Residue replacements in a nanobody against an archaeal PIN domain protein

The target is a putative nucleic acid-binding protein from Archaea that contains a PIN domain.

Target sequence: MIVIDASAIAKYVLKEEHWEQVRDYLTAEPRSLDLALAEVSNAIWKHQVIYRKISSSEAKVLFKVLQKLGADVLILESFVGYLSGATEIAVKLGLDVVFIE

Starting nanobody, numbered sequentially like the target: EVQLQESGGGLVQAGGSLRLSCAASGRTDSIYSMGWFRQAPGKEREFVAEIRWDSGRTYYADSVKGRFTISRDNAKNTVYLQMNSLKPEDTAVYYCAAESVDNPPYYYWGQGTQVTVSS

Backbone model:
Amino acid sequence: MIVIDASAIAKYVLKEEHWEQVRDYLTAEPRSLDLALAEVSNAIWKHQVIYRKISSSEAKVLFKVLQKLGADVLILESFVGYLSGATEIAVKLGLDVVFIE
Amino acid sequence: EVQLQESGGGLVQAGGSLRLSCAASGRTDSIYSMGWFRQAPGKEREFVAEIRWDSGRTYYADSVKGRFTISRDNAKNTVYLQMNSLKPEDTAVYYCAAESVDNPPYYYWGQGTQVTVSS
């Protein structure tokens, strides 16, 4: 089982240093949080809009690649489900948390 | 389905040059990147160079920077690898590779072309 985060996925998508190693991980049933897709989407957007390192047409292609990775390659775990467990722990410890259930 | 056809390999003396070509056919409208890998006998296939379709942005392995140049023919679905200052260590089968938005992270591969650099 390989766990891969947003920064690693972004390296592959944006062809940053070590992108080849990430590609190998992506062929080995990689697991990640669904939140990682949003974080990589933001990285692509920054490269287009803020850093101006890629064109809008190139960014559209990379968003399609990311969507395909999320649909067909990554085994995604729910970030929101993870937060629900953390909230329950906070209630048990008597912290100031309104019910979030 | 993308088909890739390499050409331009051969035998060359050290210090010489070769130009490899790779033509893509089939479902080429979804290709967003093309490049070259190579495999010497008894070694793992290694990255050489890559070019992005839209931007023309290029990427090179450190071992070939300054000696190899990848380019794209805008009128064709063809990429080229100009290999200068060739060394015996560059001897390998060179494979053309393409990435499609429909099938990341997998490459489509050509059959390979032999480059042999004699000392």

All structures and binding effects described here are computed predictions, not laboratory measurements.

The first mutant is D54E+R57N, in CDR2. Binder Asp54 only grazes target Ser57, Glu58 and Val61, while Arg57 hydrogen-bonds to the target's Lys53 backbone and forms a salt bridge with its Glu58. The predicted effect is positive, and this becomes the parent sequence. Glu54 rests against all three residues and hydrogen-bonds to target Ser57, while Asn57 keeps the backbone bond. Glutamate's extra reach may outweigh the lost salt bridge.

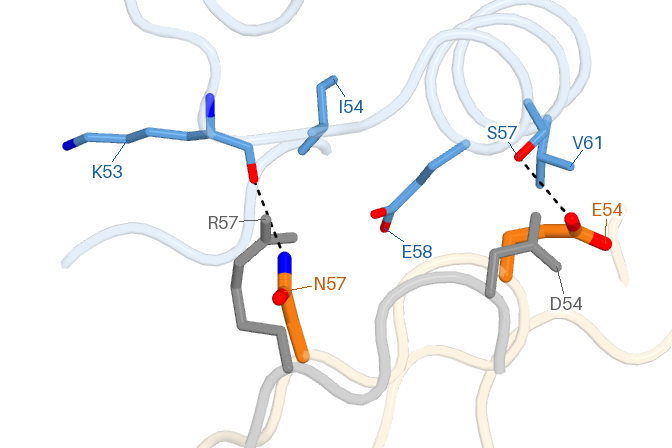
D54E+R57N near target Lys53, Ser57, Glu58 and Val61, with old side chains gray, new ones orange and target residues blue. These views use one predicted model apiece and draw its polar contacts as dashes; only those that persist from model to model count as bonds in the text.

V101L+P105T changes CDR3, where Val101 touches target Val65, and Pro105 sits against target Tyr12, Leu26 and Val73 while its backbone bonds to Arg23. The modelled interaction gets much weaker, so both replacements are dropped. No reliable binding arrangement emerges. One possibility is that polar, branched threonine fits this largely hydrophobic patch poorly.

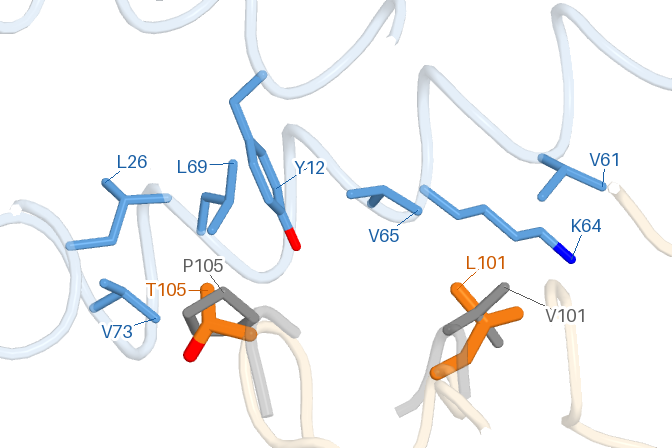
V101L+P105T with target Tyr12, Leu26, Val65 and Val73.

In Y59V+Y107F, the outgoing tyrosines touch target Lys15 from CDR2 and target Arg23 from CDR3, respectively. The pair is expected to enhance affinity and is kept. Val59 meets target Glu17, and Phe107 covers target Trp19 as well as Arg23, although binder Glu50 loses its salt bridge to target Lys15. A less polar ring may suit this helix face, but either replacement could be responsible.

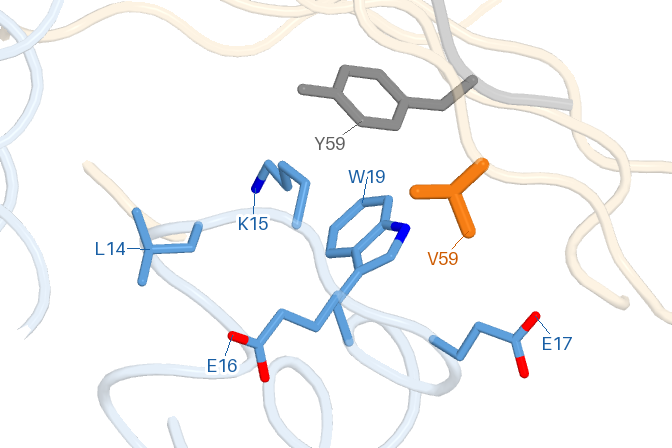
Y59V beside target Lys15, Glu17 and Trp19.

R52M+N57R alters two CDR2 residues. Arg52 bonds to the target's Leu14 backbone and lies along its Lys15, and Asn57 bonds to its Lys53 backbone. Predicted binding is about the same, so the parent sequence stays. Met52 still touches Lys15, while Arg57 takes over the Leu14 bond and pairs with target Glu58. One arginine may be compensating for the other.

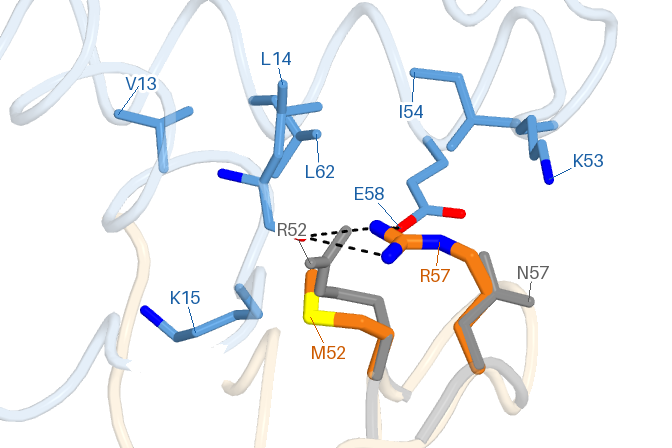
R52M+N57R among target Leu14, Lys15, Lys53 and Glu58.

E50V+D102Y removes two acids: CDR2 Glu50, which lies against target Lys15 and Trp19, and CDR3 Asp102, salt-bridged to target Lys64. The predicted effect is neutral, and neither is kept. Val50 preserves the packing, while Tyr102 only brushes target Lys64 and Lys68. Neither charge seems essential here.

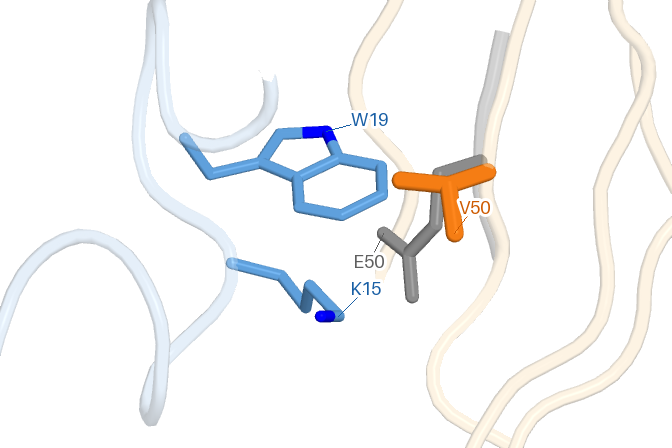
E50V next to target Lys15 and Trp19.

R52L+E54F+E99V replaces Arg52 at target Leu14 and Lys15, Glu54 at target Ser57 and Glu58, and CDR3 Glu99, which hydrogen-bonds to target Tyr12 and forms a salt bridge with Lys15. This mutant is expected to reduce affinity sharply and is discarded. Leu52 and Phe54 still touch the target, but Val99 hardly reaches Tyr12. The likely cost is that none of these hydrophobic side chains can make the old polar bonds.

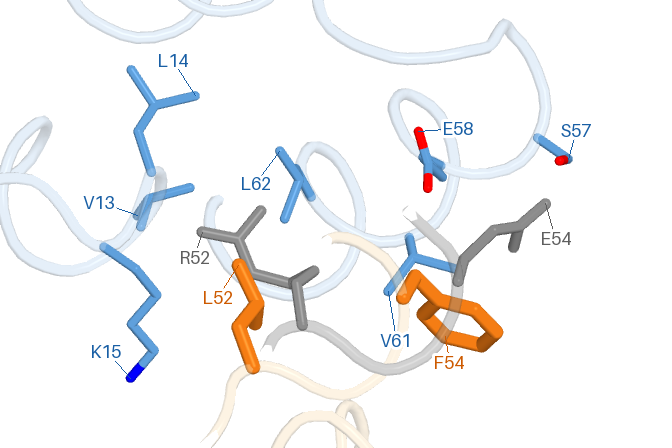
R52L+E54F near target Leu14, Lys15, Ser57, Glu58 and Val61.

Y32W+W53L+A change at position 105 spans all three CDRs, in full Y32W+W53L+P105A. Tyr32 hydrogen-bonds to target Tyr12 and touches its Lys15, Val61, Leu62 and Val65. Trp53 has no lasting contact, and Pro105 occupies the patch around target Leu26. The modelled interaction gets stronger, and all three join the parent sequence. Trp32 trades the hydrogen bond for packing against Tyr12 and retains the other neighbours, while Leu53 stays unengaged. Ala105 keeps Leu26 and the backbone bond to target Arg23, adding another to Tyr12. The larger ring may fill the space between helices better as the CDR3 backbone takes over bonding to Tyr12, though the contributions cannot be separated.

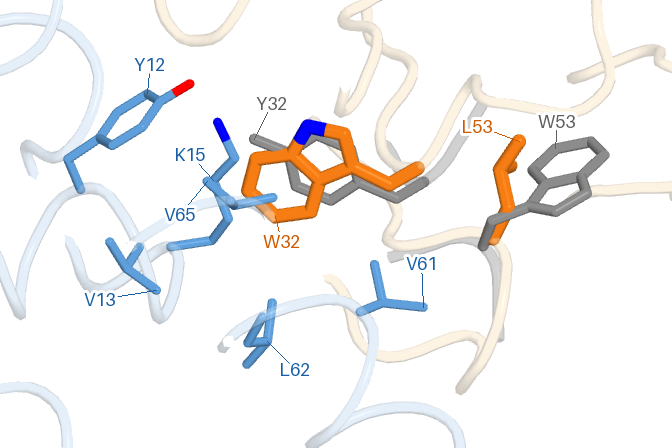
Y32W+W53L with target Tyr12, Lys15, Val61, Leu62 and Val65.

E99I+P104R exchanges Glu99, the partner of target Tyr12 and Lys15, and CDR3 Pro104, which leans on target Lys68 and Leu69. The predicted effect is strongly negative, leaving the parent sequence in place. The binder cannot be placed with confidence. Plausibly, isoleucine leaves Lys15 unpaired and arginine is repelled by Lys68.

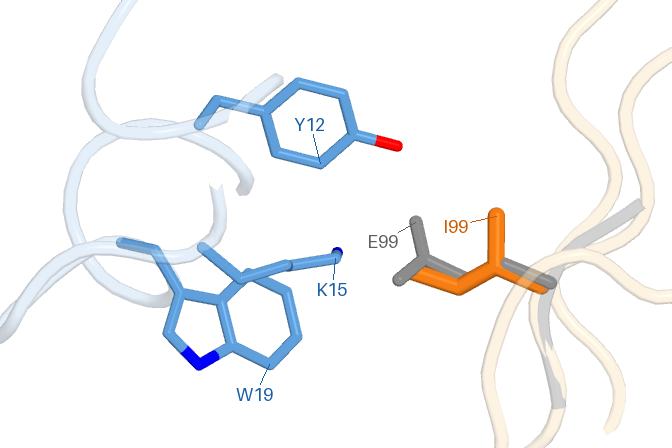
E99I laid onto the earlier design's pose, near target Tyr12, Lys15 and Trp19.

With R52K+F107W, the old contacts are Arg52 on target Leu14 and Lys15, and Phe107 on target Trp19 and Arg23. Modelled binding gets far weaker, and the pair is dropped. Lys52 keeps its predecessor's contacts and pairs with target Glu58, but Trp107 loses Trp19, and binder Ser55 loses its bond to Glu58. Those losses may matter more than the added salt bridges, which include binder Glu50 with target Lys15 and Arg23.

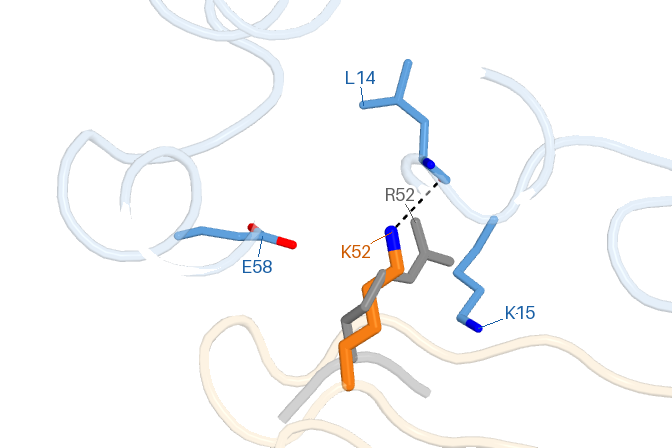
R52K beside target Leu14, Lys15 and Glu58.

N57R+V59Y+E99Q changes Asn57 at target Lys53, Val59 at target Glu17, and Glu99 at target Tyr12 and Lys15. A large reduction in affinity is expected, so none is retained. Gln99 keeps the Tyr12 hydrogen bond but not the salt bridge. Arg57 regains target Glu58, Tyr59 returns to Lys15, and binder Trp32 loses Tyr12 and Lys15. The missing charge is a likely contributor, although the two reversions may share the blame.

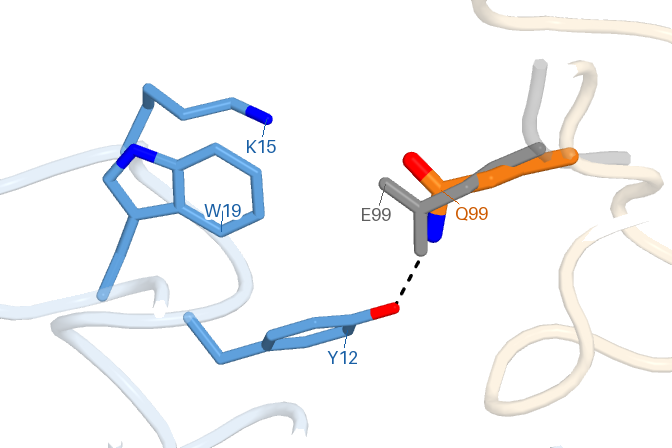
E99Q with target Tyr12, Lys15 and Trp19.

R52Y+E99D+A105L involves Arg52 at the target's Leu14 backbone, Glu99 at its Tyr12 and Lys15, and Ala105 at its Tyr12, Arg23 and Leu26. The modelled interaction weakens greatly, and the mutant is set aside. There is no dependable complex to inspect. Aspartate may be too short, or tyrosine and leucine too bulky for their sites.

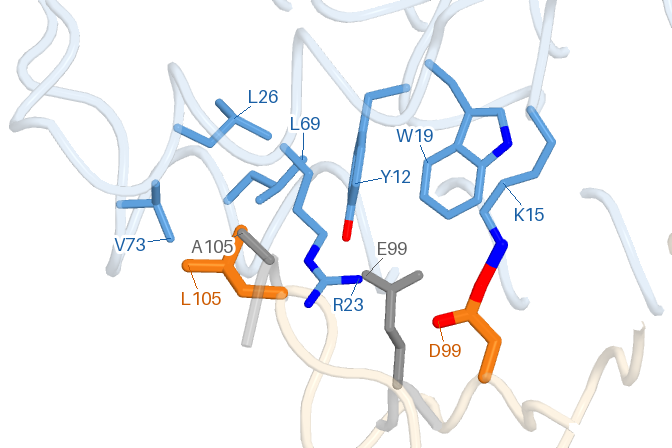
E99D+A105L among target Tyr12, Lys15, Arg23 and Leu26.

In V101H+F107V, Val101 starts against target Lys64 and Val65, and Phe107 against target Trp19 and Arg23. The predicted effect is negative, so the parent sequence stands. His101 touches target Val61 and Lys64 but leaves Val65, Val107 loses Trp19, and binder Ala105 loses its bond to Arg23. Poorer hydrophobic coverage is a reasonable explanation.

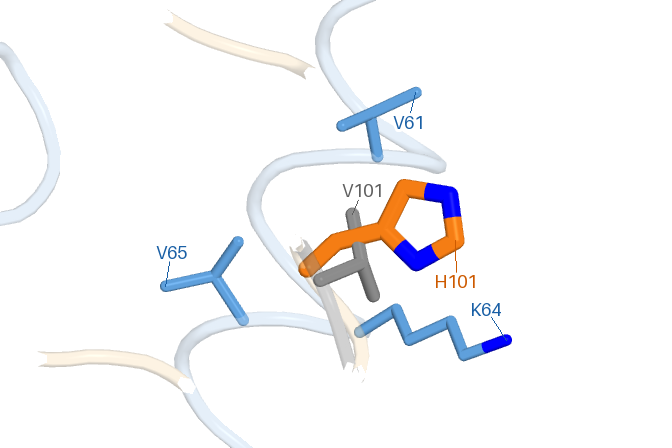
V101H near target Val61, Lys64 and Val65.

V101L+F107M replaces the same residues, facing target Lys64 and Val65 and target Trp19 and Arg23, respectively. Expected affinity is essentially unchanged, and the mutant is not adopted. Leu101 and Met107 preserve those contacts, suggesting that hydrophobic side chains of sufficient reach will do. This also points to threonine as the likelier problem in V101L+P105T, although the background differs.

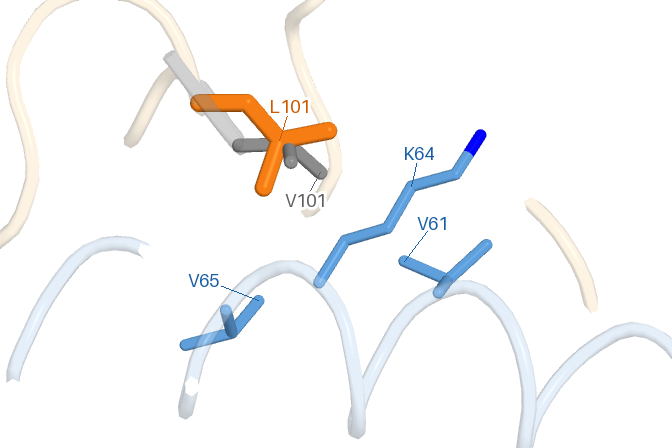
V101L near target Val61, Lys64 and Val65.

D102G+F107Y swaps Asp102, now only skimming target Lys68, and Phe107, on target Trp19 and Arg23. The predicted effect is heavily negative, and both are dropped. Tyr107 keeps the same partners and Gly102 remains peripheral, so the contacts do not explain the result. Glycine might make CDR3 too flexible.

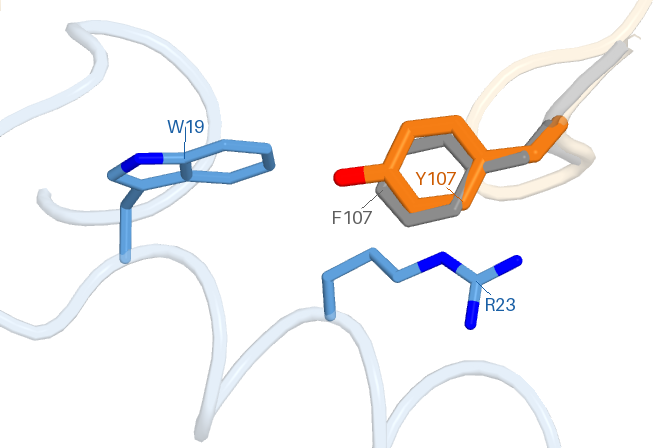
F107Y beside target Trp19 and Arg23.

S55R+P104D changes CDR2 Ser55, hydrogen-bonded to target Glu58, and Pro104, against target Lys68 and Leu69. It is expected to reduce affinity greatly and is rejected. Arg55 forms a salt bridge with Glu58, but the binder shifts, Asp104 scarcely reaches the target, and binder Trp32 loses target Tyr12. Proline's rigidity and nonpolar surface may help seat the loop.

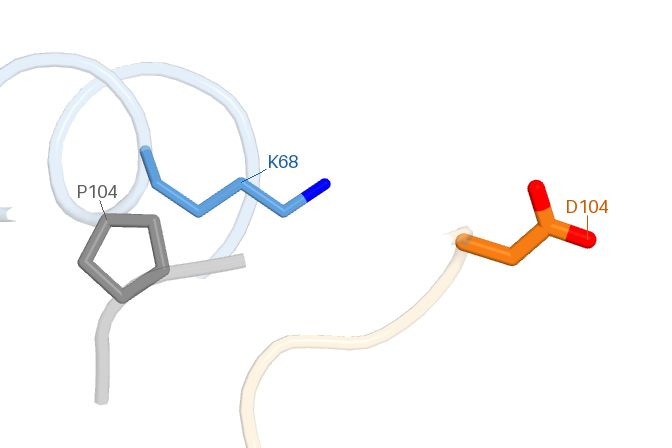
P104D by target Lys68, with the old binder laid onto the new pose.

E54P+N57D replaces Glu54, bonded to target Ser57, and Asn57, bonded to the target's Lys53 backbone. The modelled interaction becomes much weaker, and neither is kept. Pro54 touches only target Glu58, and Asp57 makes faint contact with Lys53. Both hydrogen bonds vanish, probably because proline has no polar side chain and aspartate cannot donate to a backbone carbonyl.

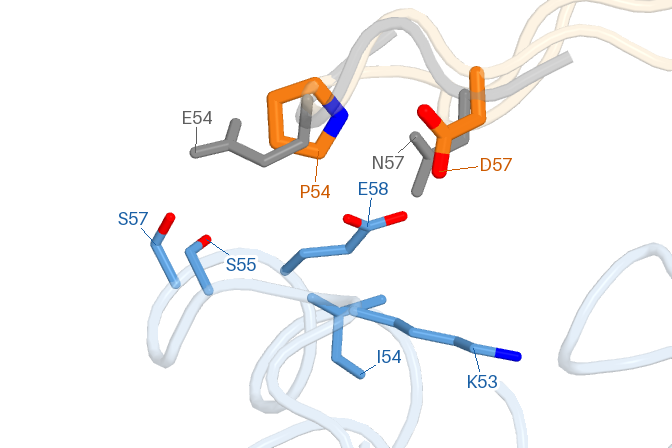
E54P+N57D with target Lys53, Ser57 and Glu58.

The best design overall is Y32W+W53L+D54E+R57N+Y59V+P105A+Y107F. It has a confidently modelled interface and is predicted to bind far better than the starting nanobody.

Final sequence: EVQLQESGGGLVQAGGSLRLSCAASGRTDSIWSMGWFRQAPGKEREFVAEIRLESGNTVYADSVKGRFTISRDNAKNTVYLQMNSLKPEDTAVYYCAAESVDNPAYFYWGQGTQVTVSS

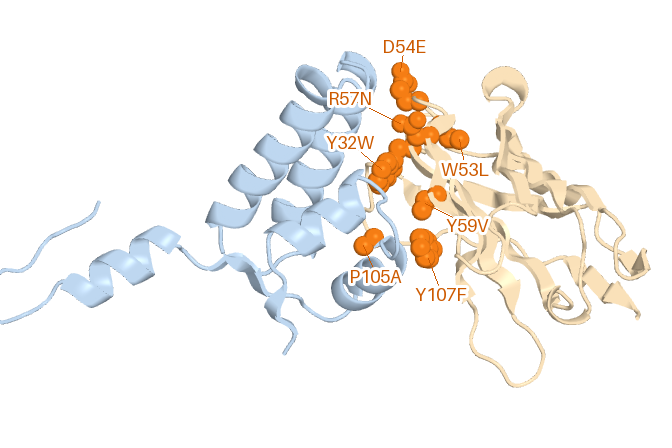
The whole final complex, with the target pale blue, the binder pale orange and side chains that differ from the start as orange spheres.

Against this target, the predictions favor a large aromatic at binder position 32 and glutamate at 99, both engaging target Tyr12 and Lys15. In CDR3 they favor valine or leucine at 101, proline at 104, a small alanine at 105, and phenylalanine or methionine at 107 to reach target Trp19. In CDR2 they favor Val59 and the hydrogen-bonding set of Arg52, Glu54, Ser55 and Asn57.

They disfavor replacing binder Glu99, putting charge at 104, threonine or leucine at 105 or glycine at 102, and stripping CDR2 of its hydrogen bonds. These preferences are inferred from combined replacements, but extra salt bridges repeatedly fail to rescue predicted binding when packing and hydrogen bonds are lost.